# Shaping a minibinder against a DUF5615 protein

The target was a bacterial DUF5615 domain-containing protein.

Target sequence: MRDSADRRLILLLDENLSGHRIVEGLTELEIPVRPQTTIMQRGLPDEEVLEILARHADCFLLTKDSDFHKKPMVKKALIEHGVGAFVITAHKGKTGEELVNLIGKAWHRIQRFANKHERPFVAKILADGRVEEVT

Starting binder: MERLERLRAEFDRVVADDDASDEEVVRAVDKLMRYIKKNGGKEYKREIRAKARARFRRKRAAAAQ

Here is the predicted structure of the unmutated complex.
Amino acid sequence: MRDSADRRLILLLDENLSGHRIVEGLTELEIPVRPQTTIMQRGLPDEEVLEILARHADCFLLTKDSDFHKKPMVKKALIEHGVGAFVITAHKGKTGEELVNLIGKAWHRIQRFANKHERPFVAKILADGRVEEVT
Amino acid sequence: MERLERLRAEFDRVVADDDASDEEVVRAVDKLMRYIKKNGGKEYKREIRAKARARFRRKRAAAAQ
Repeated sequence: MRDSADRRLILLLDENLSGHRIVEGLTELEIPVRPQTTIMQRGLPDEEVLEILARHADCFLLTKDSDFHKKPMVKKALIEHGVGAFVITAHKGKTGEELVNLIGKAWHRIQRFANKHERPFVAKILADGRVEEVT
Repeated sequence: MERLERLRAEFDRVVADDDASDEEVVRAVDKLMRYIKKNGGKEYKREIRAKARARFRRKRAAAAQ
């Protein structure tokens, strides 16, 4: 029986990361991803996105909104719904290909972080692929 | 140890205050979480989050009446 460990962690790509190039690039790297629009409509407030995310236990949000973790309503939603999120902080000026490469570089650290840390959490993905908990 | 006791007392007071805003509860949680060491206090962090979550749910239920 195939171990479903890779399916235990799926990156839910926020709208700004759901472009064709990024989705295909991550899929080619065998990184499990889902565009956000596969489970919810576009344009929802972040707190509602997190509420819906909580219904998908294997999913973790991936966003490039550098201020995501600073918003009071997001902090409340993280606590209330018990979800995890990864924030790309070094996205300015990067092409889709460069973002795919960064995520690929960070992928094993993302997996280790999610396995080691209880939800709710927020972690930053740094330019060098390091994954650091937001405190 | 007095700082943790003060931060916990503030959290408990805010959580019990039905007139406190959700932002005030979030702020109280943040102060505690910043103080608690990263690898220590997992059960304590779990307790704080559970109490805050229960407070948010209680307020939501009251608003839905």

Every structure and every change in binding described here came from computation, not measurement.

## Around the target's Lys76, Glu80 and Glu118

The first design combined Asp22Phe and Arg60Lys in the binder, which made predicted binding far weaker. Asp22, on helix 2, had packed against the target's Lys76 and formed a salt bridge with it, while Arg60, on helix 3, had paired with the target's Glu80. The variant could not be placed reliably on the target, so its contacts were unknown, and the starting binder remained the running best.

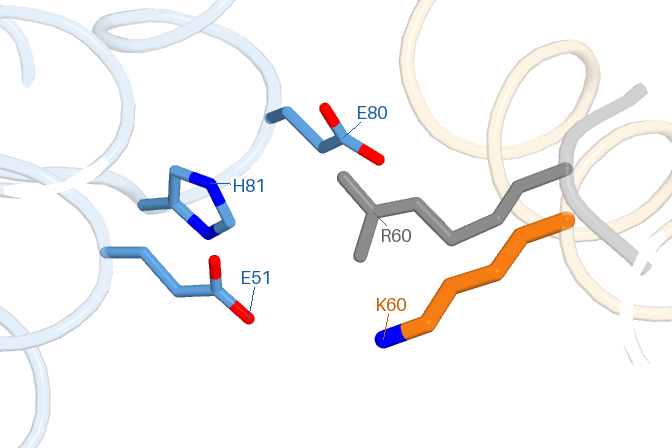
Arg60Lys laid onto the earlier pose near target Glu51, Glu80 and His81, with the old side chain gray, the new one orange and target residues blue. In every panel, a dashed line is a polar contact in that particular model; the discussion ignores those that don't recur across predictions.

The binder with Arg46Ser and Arg53Gln, both on helix 3, was a far stronger predicted hit than the running best. Position 46 traded a salt bridge with the target's Glu118 for a hydrogen bond. Arg53 had only rested against the target's Glu80, whereas Gln53 lay against Ile79 and Glu80 and hydrogen-bonded to their backbone, a job that suits an amide. Elsewhere, binder Lys45 gained a salt bridge to target Glu133, and binder Glu23 eased away from target Pro72. This design alone could not apportion the credit, and both swaps were carried forward.

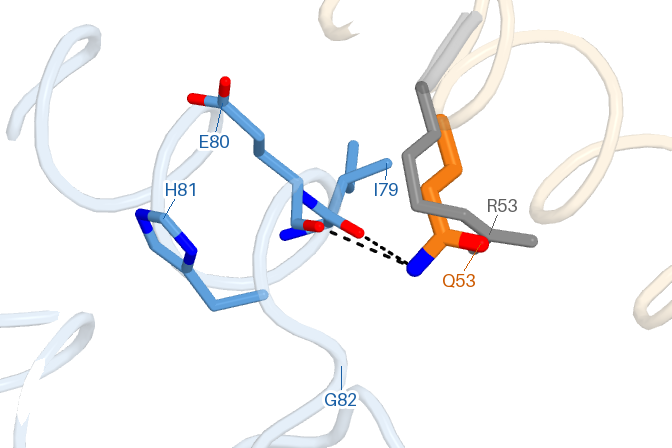
Arg53Gln beside target Ile79, Glu80, His81 and Gly82.

## The target's Pro72 patch and Glu118–Pro120 loop

Glu23Trp, on helix 2, left the modelled complex about as stable as before. The glutamate had only grazed the target's Pro72 and Met73, while the indole lay against both and reached Lys76. The added contact brought no clear benefit, so Glu23 stayed.

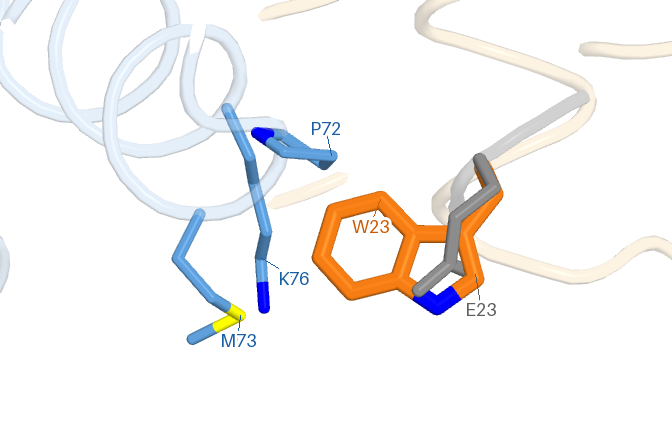
Glu23Trp beside target Pro72, Met73 and Lys76.

Ser46His made little difference to predicted binding. Histidine kept the hydrogen bond to the target's Glu118 and added packing there, while binder Asp30 lost its packing against target Lys75. The position evidently had room for a larger hydrogen-bonding group, but serine was retained.

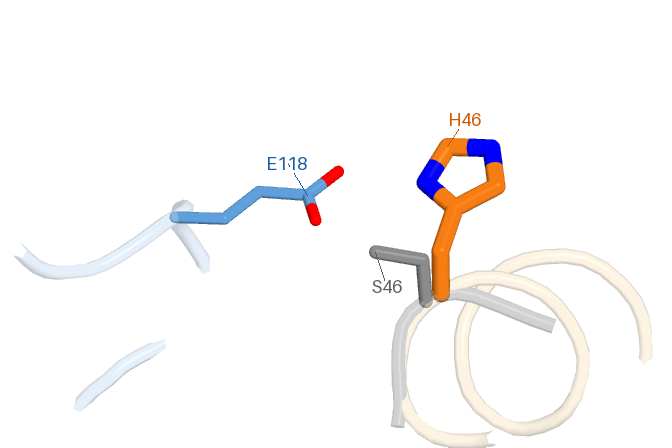
Ser46His next to target Glu118.

With Arg49Ala, on helix 3, the binder was a far weaker predicted hit than the running best. Alanine still touched the target's Pro120, as arginine had, and binder Arg34 gained contact with target Thr135. However, binder Asp30 stopped packing against target Lys75, and binder Arg57 lost a hydrogen bond to the target's Glu80 backbone. Cutting back to a methyl group may have shifted how the helices sat, and the swap was dropped.

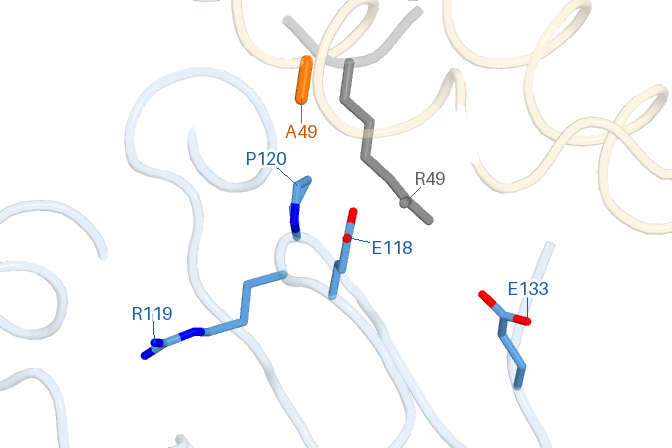
Arg49Ala among target Glu118, Arg119, Pro120 and Glu133.

Arg49Asn was predicted to stabilize the complex and joined the running best. Asparagine sat against the target's Pro120 just as arginine and alanine had, so the contacts did not explain the difference. One reading is that a compact polar group fitted this loop better than a long cation, while supplying bulk or polarity that alanine lacked.

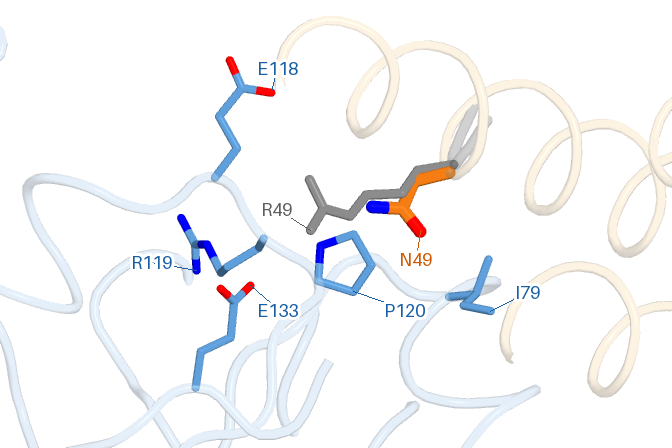
Arg49Asn among target Ile79, Glu118, Arg119, Pro120 and Glu133.

## The target's helical face, Lys76 to Glu80

Phe56Leu, on helix 3, left predicted binding much the same. Leucine covered the same target residues as the ring: Lys76, Ile79 and Glu80. Binder Asp30 lost its packing against target Lys75, and binder Gln53 its hydrogen bond to target Ile79, at no evident cost. An aliphatic hydrophobe therefore seemed adequate here, although Phe56 was kept.

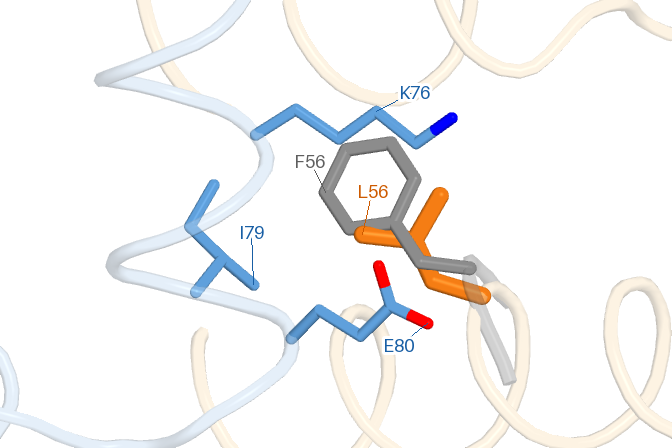
Phe56Leu against target Lys76, Ile79 and Glu80.

The binder with Asp22Phe alone was predicted to be a much weaker hit than the running best. No dependable pose emerged, but a phenyl ring cannot replace aspartate's salt bridge to the target's Lys76, and that loss was the likely cause. This swap could thus have been enough to sink the first design, and it was discarded.

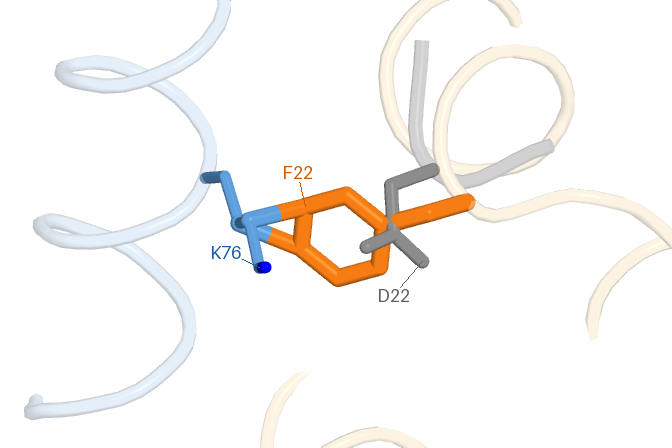
Asp22Phe near target Lys76.

Gln53Arg together with Arg60Lys destabilized the modelled complex. Arg53 kept the packing against the target's Ile79 and Glu80 and the hydrogen bond to the Ile79 backbone, but lost the bond to the Glu80 backbone. In the running best, Arg60 bridged the target's Glu51 and Glu80 and also leaned on Glu80, whereas lysine kept only the Glu80 salt bridge. Either swap could have been responsible, and neither was adopted.

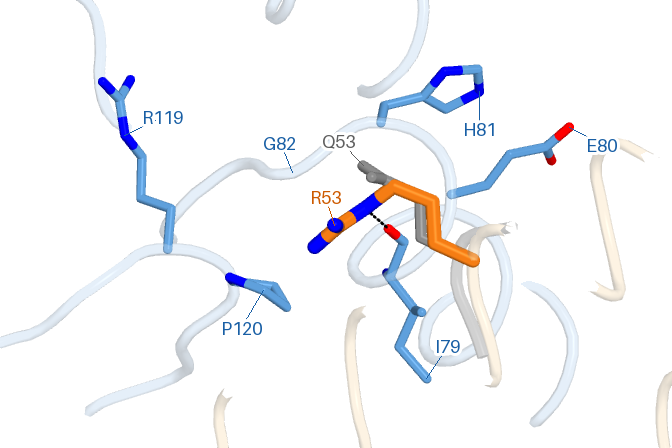
Gln53Arg with target Ile79, Glu80, His81, Gly82, Arg119 and Pro120.

## The target's acidic residues Glu118, Glu51 and Glu80

Ser46Arg, a return to the starting residue, made computed binding far weaker. The hydrogen bond to the target's Glu118 became a salt bridge again, which on paper looks attractive, so the contact alone did not explain the drop. Since serine and histidine both served, arginine's length or full charge may have been awkward beside this loop. Ser46 stayed, and the reversal suggested that it had contributed to the earlier gain.

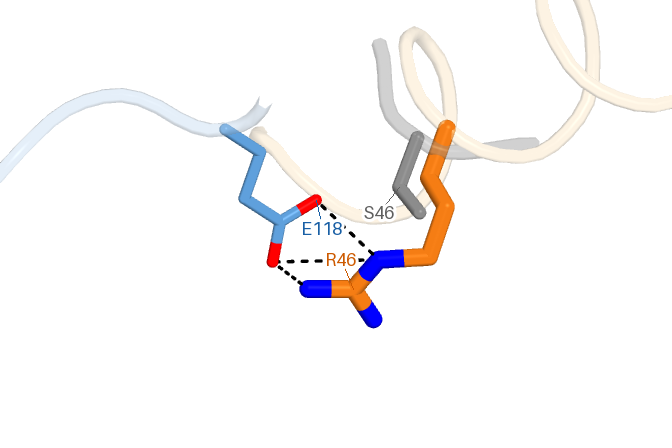
Ser46Arg next to target Glu118.

Carrying both Ser46Arg and Arg60Lys, the binder was a far weaker predicted hit than the running best. Arg46 again replaced the hydrogen bond to target Glu118 with a salt bridge. Lys60 this time held target Glu51 and let go of Glu80, while binder Lys37 gained packing against target Thr135. Lysine's amine seemed unable to span the glutamates as arginine's broad guanidinium did, but its own cost was unclear, because Ser46Arg was so damaging alone. Both swaps were dropped.

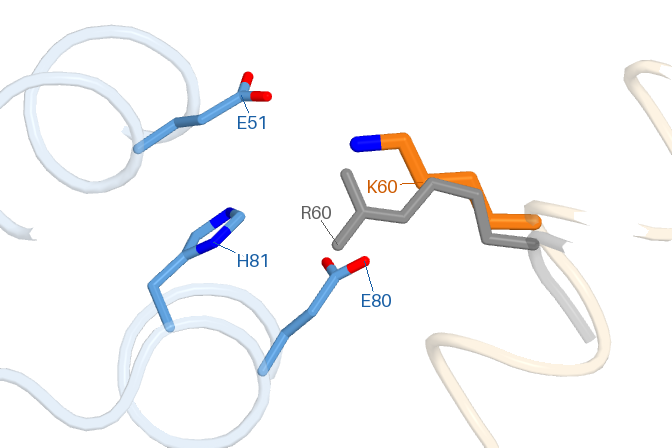
Arg60Lys near target Glu51, Glu80 and His81.

The predicted outcome of Glu23Arg with Gln53Glu was a greatly destabilized complex. Arg23 settled against the target's Pro72, which glutamate had only brushed. Glu53 still lay against the target's Ile79 and Glu80 but no longer hydrogen-bonded to their backbone. A carboxylate cannot donate to a backbone carbonyl and might also be repelled by Glu80. That made position 53 the likelier culprit, though the swaps were not separated, and neither was kept.

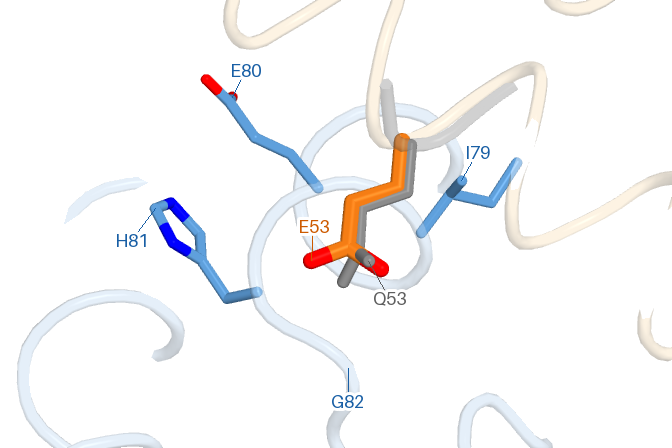
Gln53Glu beside target Ile79, Glu80, His81 and Gly82.

## From the target's helical face to its C-terminus

Glu23Ile and Phe56Asn together made predicted binding far weaker, and the running best stood. The variant had no trustworthy pose to inspect. Glu23 had scarcely reached the target's Pro72 and had tolerated tryptophan, whereas Phe56 had covered the target's Lys76, Ile79 and Glu80. A short polar amide would probably cover that patch less well than phenylalanine or leucine, although Ile23 could not be cleared of blame.

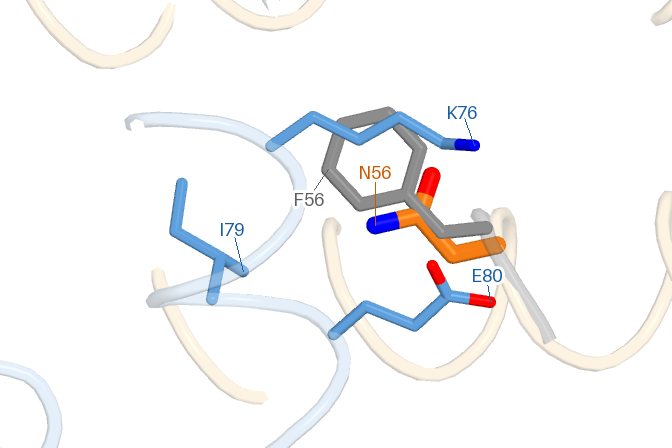
Phe56Asn laid onto the earlier pose, with target Lys76, Ile79 and Glu80.

The binder with Asp22Phe and Arg60Lys, now built on the running best, was a far weaker predicted hit and was set aside. The swaps replaced the partner of the target's Lys76 and the arginine spanning its Glu51 and Glu80, and again the binder could not be positioned with confidence. The changes at positions 46, 49 and 53 did not rescue this pair.

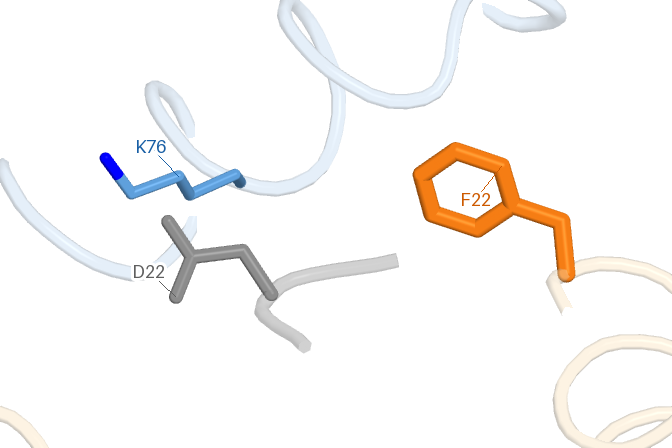
Asp22Phe laid onto the earlier pose near target Lys76.

Lys42Ser, on helix 3, left the computed stability of the complex essentially unchanged. Neither side chain made lasting contact with the target, which fitted the result. Binder Lys37 picked up packing against target Thr135 without apparent benefit, and Lys42 stayed.

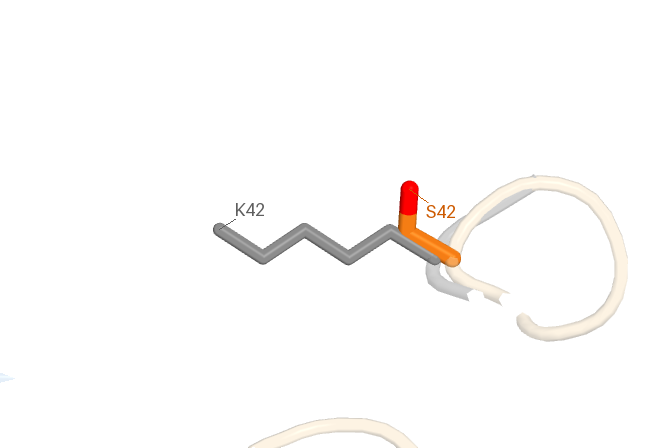
Lys42Ser, with no target residue close enough to be drawn.

Arg34Tyr, on helix 2, made predicted binding weaker and was not kept. Arginine had no persistent target partner, and tyrosine only skimmed the target's Thr135, so the contacts offered no explanation. An effect on the binder's own helix or overall charge was possible.

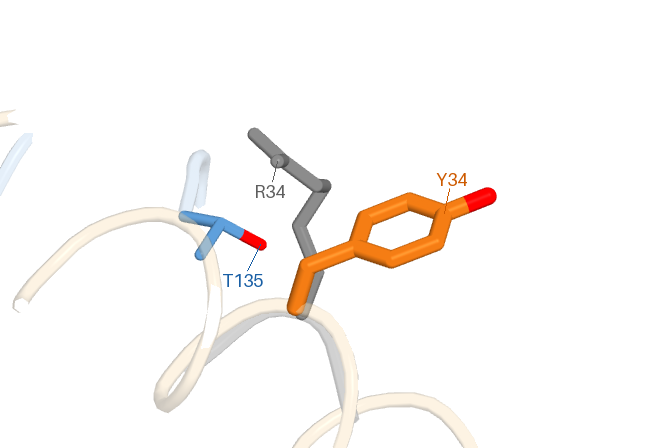
Arg34Tyr near target Thr135.

## The whole interface

The best design overall carried Arg46Ser, Arg49Asn and Arg53Gln. It had a confidently modelled interface and was predicted to bind far more strongly than the starting binder.

Final sequence: MERLERLRAEFDRVVADDDASDEEVVRAVDKLMRYIKKNGGKEYKSEINAKAQARFRRKRAAAAQ

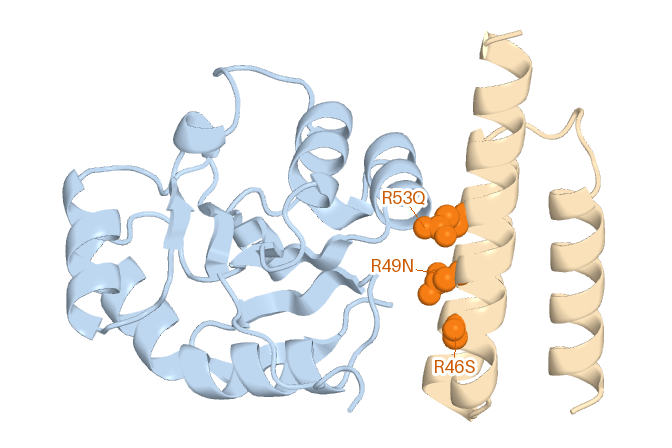
The final complex, with the target pale blue, the binder pale orange and the side chains changed by Arg46Ser, Arg49Asn and Arg53Gln as orange spheres.

Along the target's helical face, the predictions favored an acidic residue at binder position 22, facing Lys76, and a hydrophobe such as phenylalanine or leucine at 56, over Ile79. Binder Val26 and Val29 added packing, and binder Asp30 paired with target Lys75, though these were never varied. Glutamine at 53 and arginine at 60 also appeared preferable, on the evidence of paired swaps only. Binder Gln53 and Arg57 hydrogen-bonded to the target's Glu80 backbone, and every design seen to lose either bond fared worse.

Beside the target's Glu118–Pro120 loop, the predictions favored polar side chains shorter than arginine: serine or histidine at binder position 46 and asparagine at 49. Binder Lys37 and Lys45, also never varied, held the target's Glu133, while the single swaps at binder positions 23 and 42 mattered little.

The binder residues to avoid were phenylalanine at 22, arginine at 46, alanine at 49 and, less severely, tyrosine at 34, with glutamate at 53 and asparagine at 56 under suspicion. Neither extra packing nor a new salt bridge guaranteed stronger predicted binding.